Scientist: A lone tyrosine sits on a strand of this site, among methionine, threonine and charged side chains. The target is a DUF3558 domain-containing protein from Pseudonocardiaceae, possibly just one domain of it: MKRALATLAVGSLAVLASACSSEDGQAEPQDSPAPSVSSSAPASSQATSDLPHSGAPAVDNPLPESTLSGDPCNALTPEQVKTALGEEASQGERDDREELGKACRWSNISAHSSFIVGFQTETEGLSSTYANAKPQVEAFTEVAPVEGYPAVTYKTGAEDPMCTAVVGVANEYAVSVTGTLGTDAEREGKDPCGPVQQVAGWVVSGLKANS

The starting minibinder has 73 residues: QFEKKKIIFKIISIIYREIYKIISEIEEEEKKNGGSNESVLEILKELLVELQEIMMIQFFYDIFPPKKKKKKN

Predicted structure:
């Protein structure tokens, strides 16, 4: 039963060269190993006034950026947190990341579950997700809109017990939810990508009410 | 750098998954036998939380170069 069935699928690579999705075409870049120092790689200097890019969908009715200026720990009500994590859910704890923006984490340690809500104001919203996450993750899915906004989910490894949803609430910024449901849910085969989308819907709905 | 970051995340994901499995096996064994491996389980749970945090946030740090020049300046 634990046959190495998966090994067969791995070998077919060359073909995709062209169309598929060839992000390897990004290879546009060459691999210039440019760790040099200060001024070397122009890798990051590009401003981003031409959004969206990299295949990200446009956002038609953006939320104002001021809706993401508040405390992300207020993005979910206590009752929503308990619905997502159970009665032993922690209070929210800020976990801001300078390169991404403000964030809040809630956990249920005894269940090994947690969710992080991020206000991605220091990125390029979904364009960053398409440019940077899509070519690096093993599972990337364009899902149904969340509260009317385009959204994707991804898992770094296809079998990982956690999932991230990113909702483009404007061309320039997004809301993300990363979550894991815990070891019991994993053993039951539950997919965290559904719950993170649901939590993202609650977050965006609350943001719309405050705009 | 992109390829190196992808490899690092893959290794971290594998380690996280293995710790998850070990915890699950210990918990299931405790249900059947009534045994208690509280100190080992506590250590593994703390490690799982740390790896979880790395996986939930680290990917974004590794793939989002500085874009807005707002790093304190």
């Amino acid at each position: 039963m634990k046959r190495a069935l998966a090994t067969l699928a791995v070998g077919s690579l060359a073909v995709l060269a062209s169309a598929c999705s060839s992000e390897d075409g990004q290879a546009e870049p060459q691999d210039s190993p440019a760790p040099s120092v200060s001024s070397s790689a122009p890798a990051s200097s590009q401003a981003t006034s031409d959004l969206p890019h990299s295949g990200a969908p446009a956002v038609d009715n953006p939320l104002p950026e001021s809706t993401l200026s508040g405390d992300p720990c207020n993005a979910l009500t206590p009752e929503q947190v308990k619905t997502a994590l159970g009665e032993e859910a922690s209070q929210g704890e800020r976990d801001d990341r300078e390169e991404l923006g403000k964030a809040c984490r809630w956990s249920n340690i005894s269940a090994h579950s947690s969710f992080i809500v991020g206000f991605q104001t220091e990125t390029e919203g979904l364009s960053s997700t398409y440019a940077n996450a899509k070519p690096q993750v093993e599972a990337f899915t364009e899902v149904a809109p969340v509260e009317g906004y385009p959204a994707v989910t991804y898992k770094t490894g296809a079998e990982d017990p956690m999932c991230t949803a990113v909702v483009g609430v404007a061309n320039e910024y997004a809301v993300s939810v990363t979550g894991t449901l815990g070891t019991d849910a994993e053993r039951e085969g539950k997919d965290p990508c559904g719950p993170v989308q649901q939590v993202a819907g609650w977050v965006v709905s609350g943001l719309k009410a405050n705009s | 750098q992109f390829e190196k970051k992808k490899i690092i995340f893959k290794i971290i994901s594998i380690i996280y998954r293995e710790i998850y499995k070990i915890i699950s096996e210990i918990e299931e064994e405790e249900k059947k036998n009534g045994g208690s491996n509280e100190s080992v389980l506590e250590i593994l749970k703390e490690l799982l939380v740390e790896l979880q945090e790395i996986m939930m946030i680290q990917f974004f740090y590794d793939i989002f170069p500085p874009k807005k020049k707002k790093k304190k300046n």

Colleague: That tyrosine is the target's Tyr154. All the structures and binding outcomes here are computed from models of the complex, not measured. The starting binder has no reliable pose. Each variant is compared with the template, meaning the best design so far.

Scientist: Does binding survive F2Q/K68Y intact?

Colleague: It is predicted to stay level. Neither glutamine in the binder's first helix nor tyrosine in its tail loop yields a dependable pose, so there are no contacts to interpret. The start remains the template.

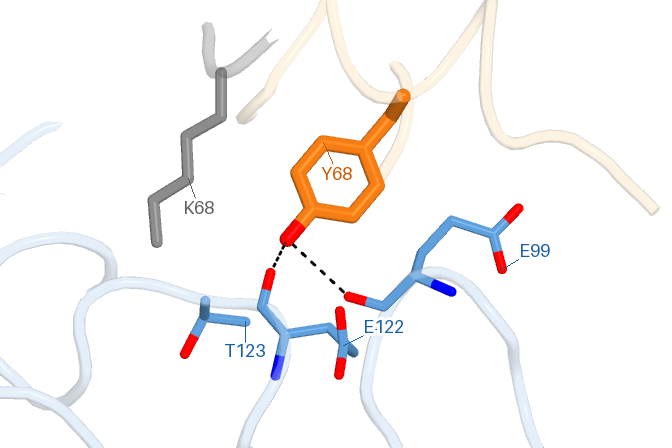
K68Y near target Glu99, Glu122 and Thr123, with the old side chain gray, the new one orange and target residues blue. Dashes in these pictures mark polar contacts in a single prediction; the text counts only contacts that most of the models share.

Scientist: What happens when the binder carries K45H/K71Y?

Colleague: Predicted binding stays about the same. Rings replace lysines in the second helix and the tail, but the binder still finds no definite placement. Neither substitution is kept.

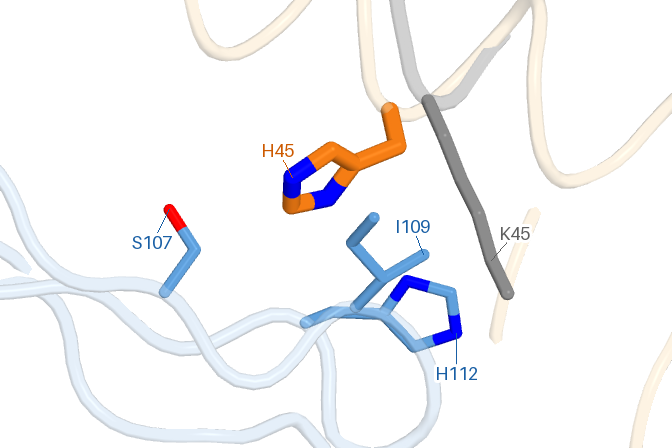
K45H with target Ser107, Ile109 and His112.

Scientist: How does binding shift, if at all, with Y16F/M56E/F64Y?

Colleague: It shifts upward in the prediction, and a credible pose appears. The binder's Phe16 rests on target Pro161 and Met162, a nonpolar patch suited to a ring with no hydroxyl. Glu56 in the second helix grazes target Leu100, Ile116 and Thr178, while Tyr64 in the tail lies against target Asn132. The credit is shared, and all three enter the template.

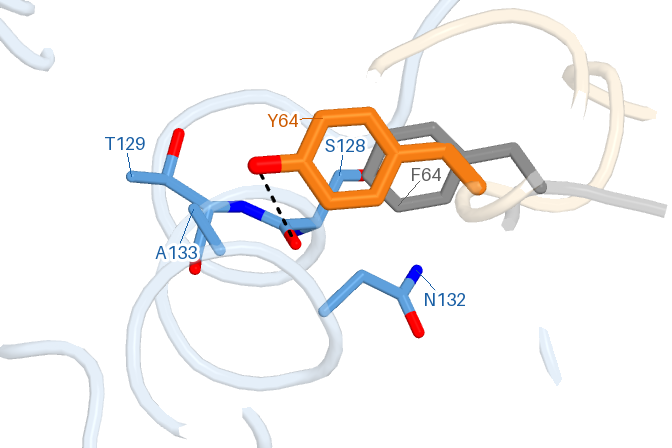
F64Y with target Ser128, Thr129, Asn132 and Ala133.

Scientist: What would you anticipate from F9I/I63Y?

Colleague: A predicted improvement. In the first helix, Phe9 touches target Thr156, whereas Ile9 meets Gln136. In the tail, Ile63 contacts target Asn132 and Gln136, while the broader Tyr63 covers Ala131, Asn132 and Pro135. The pose moves, and the backbone of binder Phe59 gains a hydrogen bond to Asn132. Either substitution could be responsible, and both are kept.

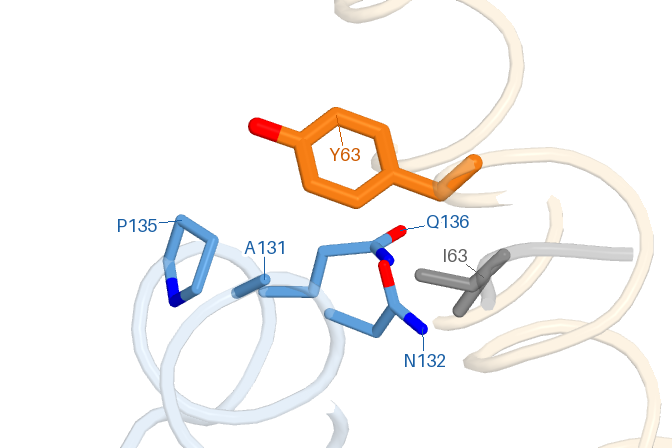
I63Y with target Ala131, Asn132, Pro135 and Gln136.

Scientist: Does binding hold up with I15P?

Colleague: No, it is predicted to weaken sharply. The binder's Ile15 lies against target Leu16, and with proline there is no reliable pose. Proline cannot donate a backbone hydrogen bond, so it probably distorts the first helix as well as removing a hydrophobic contact. Ile15 stays.

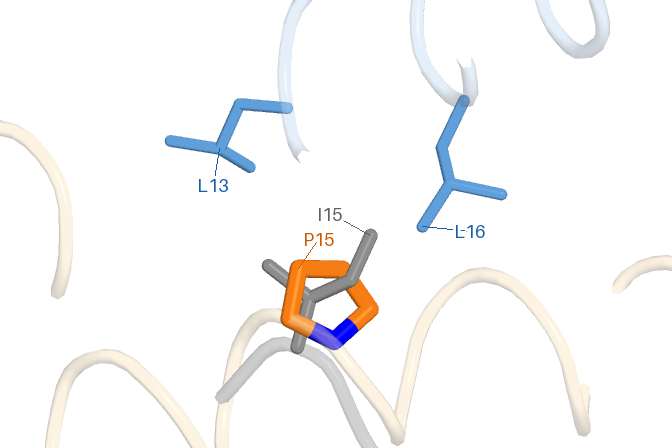
I15P with target Leu13 and Leu16.

Scientist: What happens with E27S/I57K?

Colleague: Predicted binding improves greatly. The binder's Glu27 has a hydrogen bond to target Thr183 and a salt bridge to Arg187, but sits near the like-charged Asp184. The small, neutral Ser27 only brushes target His112 and Thr183. In the second helix, Lys57 keeps isoleucine's contact with target Glu99 and adds a salt bridge.

Better charge matching at both places may outweigh the lost bonds, including one from binder Glu56 to target Thr178 as the pose moves. The two effects can't be separated, and both substitutions join the template.

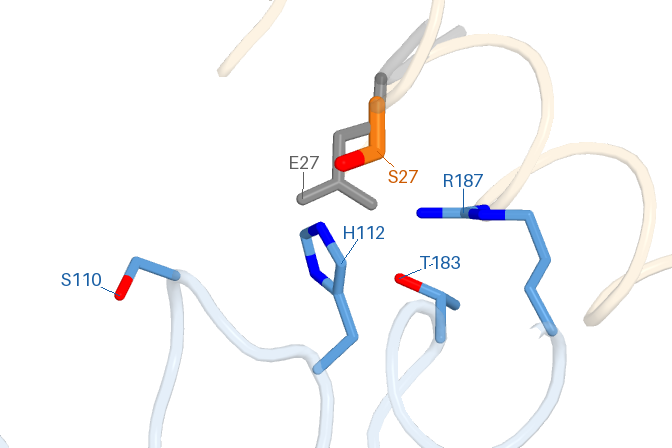
E27S with target Ser110, His112, Thr183 and Arg187.

Scientist: Can you tell me how binding shifts with Y20L/K31Q?

Colleague: Steeply downward in the model, with no trustworthy pose left. In the template's first helix, Tyr20 nestles against target Pro161, Thr180, Thr183 and Glu186 and hydrogen-bonds to the backbone of Leu181 and Gly182. Leucine has neither that reach nor a hydroxyl. Glutamine, meanwhile, cannot form Lys31's salt bridge to target Asp184. Either loss could matter, and the pair is dropped.

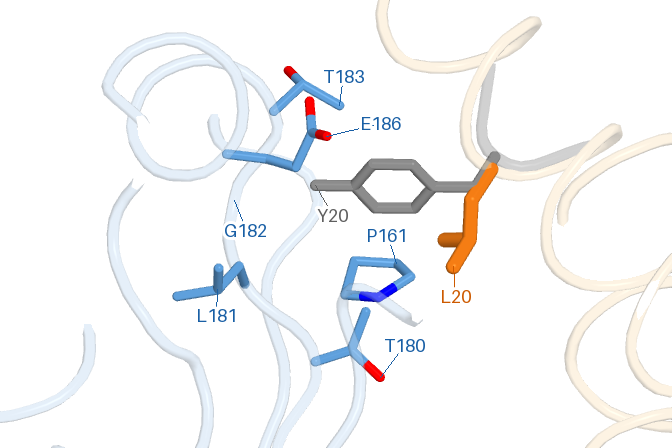
Y20L with target Pro161, Thr180, Leu181, Gly182, Thr183 and Glu186.

Scientist: If you tried E28K/K45R, what would you expect?

Colleague: Essentially no predicted change. The binder's Glu28 forms a salt bridge with target Arg187 but lies close to Asp184. Lys28 sheds both the attraction and the repulsion, which may cancel, and still leans on Arg187. In a shifted pose, Arg45 retains Lys45's hydrogen bond to target His112, but merely touches Ile109 instead of bonding to its backbone. The template stands.

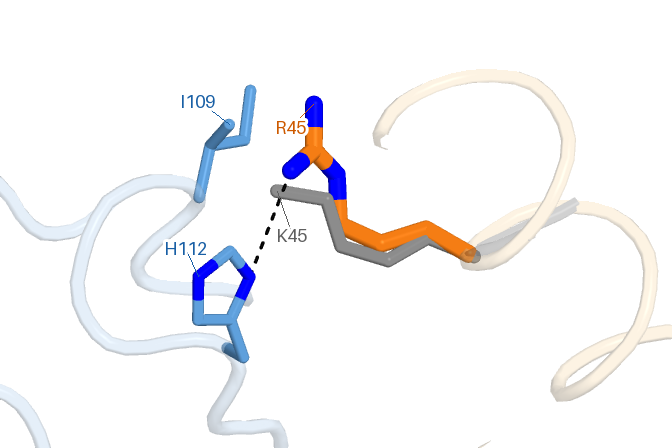
K45R with target Ile109 and His112.

Scientist: Does binding survive I9L/R17Y intact?

Colleague: Yes, intact, according to the prediction. The binder's Leu9 touches target Gln136 as isoleucine does. In the same helix, Arg17's salt bridge to target Asp160 gives way to Tyr17 lying on Glu159, Pro161 and Glu186, with a hydrogen bond to Glu186. The pose adjusts and the trade looks even, so neither is adopted.

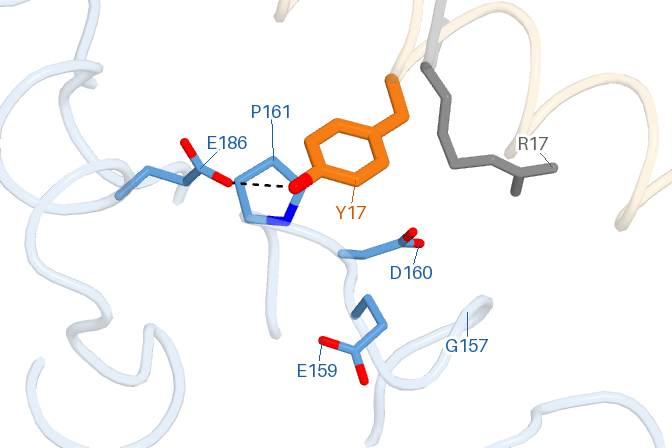
R17Y with target Gly157, Glu159, Asp160, Pro161 and Glu186.

Scientist: What happens when the binder carries F59Y?

Colleague: Predicted binding deteriorates badly. Phe59, on the binder's second helix, fits among target Ala133, Gln136, Val137 and Tyr154. Tyr59 lies instead along Tyr154, Lys155, Thr156, Met162, Cys163 and Thr178, hydrogen-bonding to Asp160 and the target backbone.

The binder moves, gaining contacts through Glu56 and Phe60, but its Ile9, Ser13 and Phe16 lose their hold on target Gln136, Thr156 and Met162. I infer that the hydroxyl doesn't suit the largely nonpolar pocket, and that the new bonds cannot make up for the rearrangement. Phe59 stays.

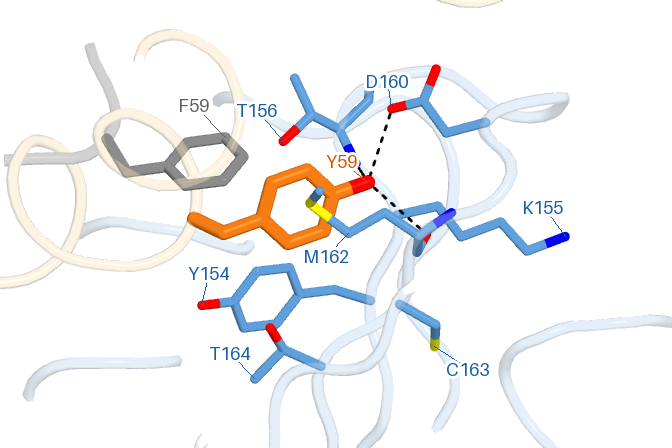
F59Y with target Tyr154, Lys155, Thr156, Asp160 and Met162.

Scientist: How does binding shift, if at all, with I9V/F16L?

Colleague: Far downward in the prediction, and the pose becomes uncertain. Both binder side chains shrink: valine may fall short of target Gln136, and leucine lacks the flat ring that covers Pro161 and Met162. I can't divide the blame between them. Neither is kept.

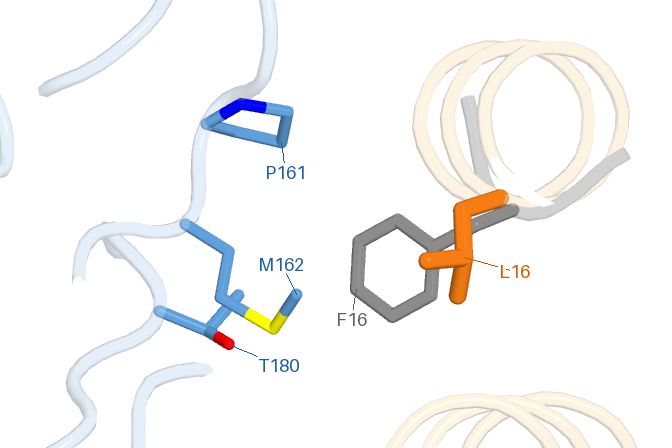
F16L with target Pro161, Met162 and Thr180.

Scientist: What would you anticipate from Y20Q/N73Q?

Colleague: A large predicted decline, again without a dependable pose. The binder's terminal Asn73 has no steady contact to lose, so suspicion falls on position 20. Glutamine can hydrogen-bond, but probably cannot both fill the tyrosine's space and reach the target backbone at Leu181 and Gly182. The template is unchanged.

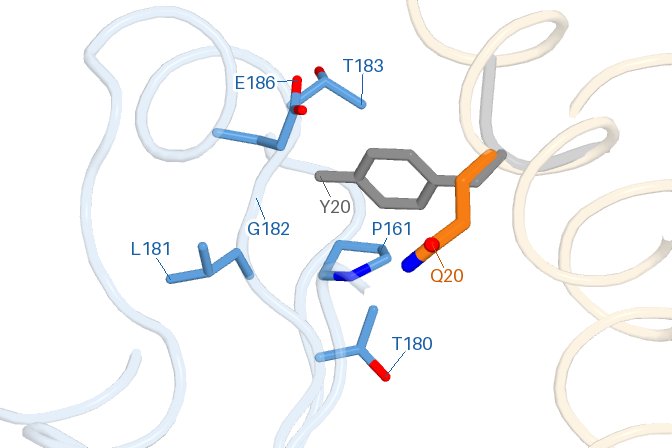
Y20Q with target Pro161, Thr180, Leu181, Gly182, Thr183 and Glu186.

Scientist: Does binding come through K6I intact?

Colleague: No, it weakens in the model. Lys6, early in the binder's first helix, touches target Gln136 and hydrogen-bonds to the backbone of Pro135. Isoleucine keeps only the Gln136 contact. The pose moves, and binder Lys45 loses its bond to target His112. The polar tip seems to help position the helix, so Lys6 stays.

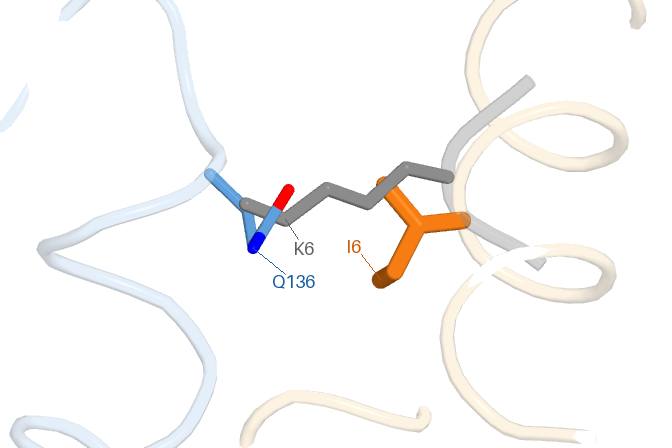
K6I with target Gln136.

Scientist: What happens with V49L/N73Q?

Colleague: Predicted binding stays level. Leu49 in the binder's second helix contacts target Arg105 as valine does, and position 73 remains free. Binder Tyr61 gains contact with target Glu99, and binder Glu53 moves clear of the like-charged Asp95, to no evident benefit. The pair isn't kept, but tolerance of N73Q here points to Y20Q as the cause of the earlier decline.

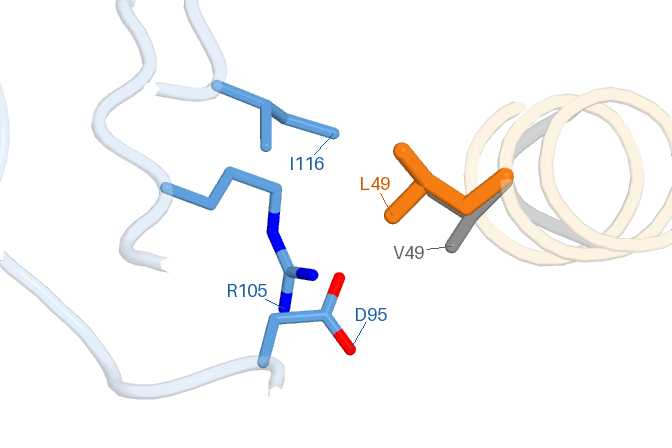
V49L with target Asp95, Arg105 and Ile116.

Scientist: Can you say how binding shifts with E28S?

Colleague: It is predicted to shift downward. The binder's Ser28 makes no steady contact, giving up both the salt bridge and the packing against target Arg187, and the pose moves. Lysine, tolerated here alongside K45R, keeps that packing, so length may matter more than charge. Glu28 stays.

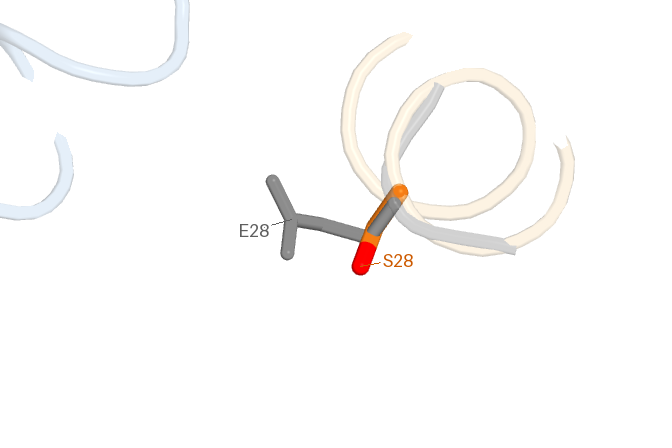
E28S, with no target residue close enough to be drawn.

Scientist: If you tried V49L alone, what would you expect?

Colleague: Essentially no change in predicted binding. Leucine again lies on target Arg105, with the same changes at binder Tyr61 and Glu53. As the pose shifts, binder Glu56 and Lys57 stop packing against target Leu100 and Glu99. The extra carbon brings no apparent net gain, so Val49 remains.

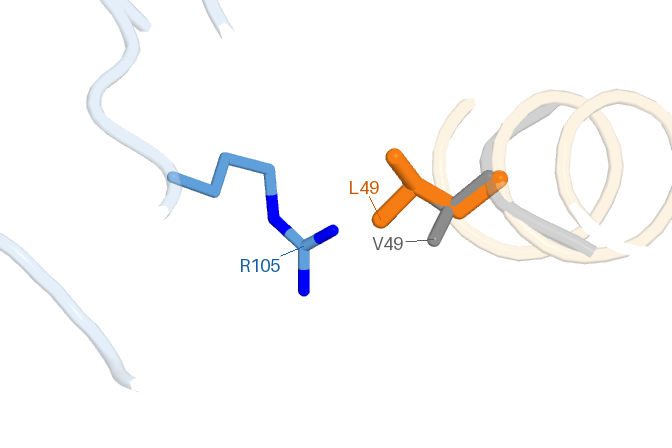
V49L with target Arg105.

Scientist: Does binding survive F60M intact?

Colleague: Yes, and it is predicted to improve greatly. Phe60, at the end of the binder's second helix, touches target Leu100, Ser128 and Asn132, whereas Met60 lies against Gln120. The pose moves: binder Gln58 now packs against and hydrogen-bonds to target Gln136, and binder Phe59 reaches target Thr156. Methionine's own contact hardly explains the gain, but its slim, flexible chain may let its neighbors settle better than a rigid ring does. F60M enters the template.

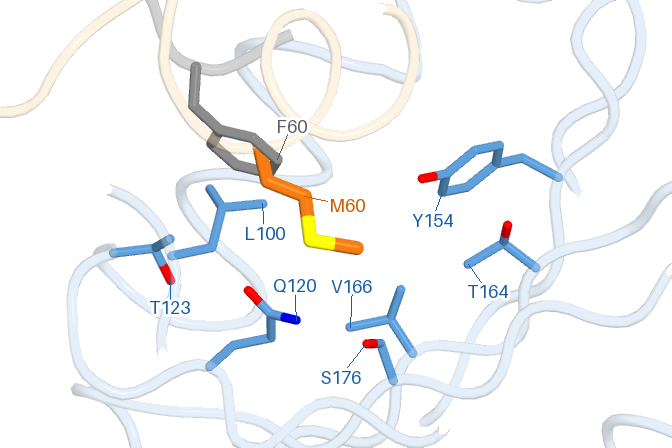
F60M with target Leu100, Gln120, Tyr154, Thr164 and Val166.

Scientist: What happens when the binder carries Y63M/K70R?

Colleague: Predicted binding deteriorates. The binder's Tyr63 spans target Asn132, Pro135 and Gln136, with a backbone hydrogen bond to Asn132. Met63 only touches Asn132, and position 70 has no steady contact either way. In the shifted pose, binder Phe2 picks up Pro135 and Gln136, but binder Lys72 loses its salt bridge to target Glu65. Losing the ring is the likelier cause, though it isn't isolated. Neither is kept.

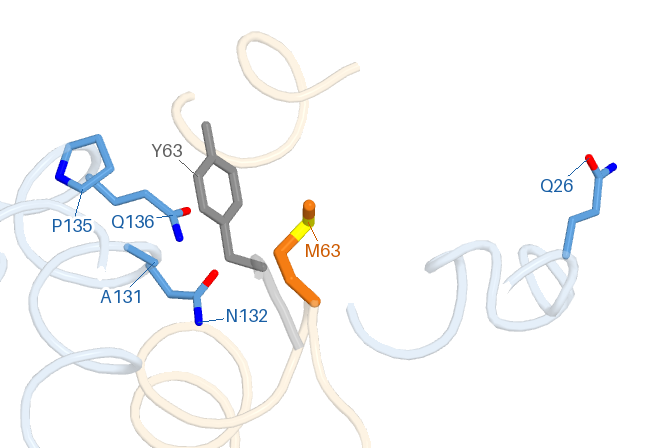
Y63M with target Gln26, Ala131, Asn132, Pro135 and Gln136.

Scientist: Which design comes out best overall?

Colleague: The one carrying F9I/Y16F/E27S/M56E/I57K/F60M/I63Y/F64Y. It is predicted to bind far better than the start, with a confidently modelled interface. Its sequence is: QFEKKKIIIKIISIIFREIYKIISEISEEEKKNGGSNESVLEILKELLVELQEIMEKQFMYDYYPPKKKKKKN

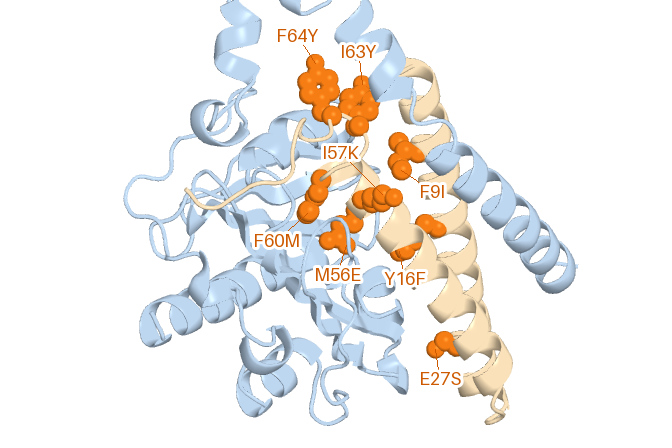
The whole final complex, with the target pale blue, the binder pale orange and side chains that differ from the start as orange spheres.

Scientist: So what does this target want from a binder?

Colleague: The predictions favor well-fitted aromatic anchors. On the binder's first helix, Phe16 covers target Met162, and Tyr20 supplies both a ring and hydrogen bonds to the backbone at Leu181 and Gly182. On the second, Phe59 sits beside target Val137 and Tyr154, with flexible Met60 next to it. In the tail, Tyr63 and Tyr64 hold the region around target Asn132.

Around these, the models favor a hydrogen-bonding side chain at binder position 6 and a long one at 28. Small, neutral Ser27 and positive Lys57, facing target Glu99, are favored as a pair, while binder Glu56 ends up bridging to target Arg97. Positions 17, 45, 49 and 73 appear more forgiving.

The predictions argue against proline within the first helix, a hydroxyl on the ring at 59, smaller replacements for Tyr20, and shrinking positions 9 and 16 together. They also discourage trading established contacts for new bonds that pull the binder out of place.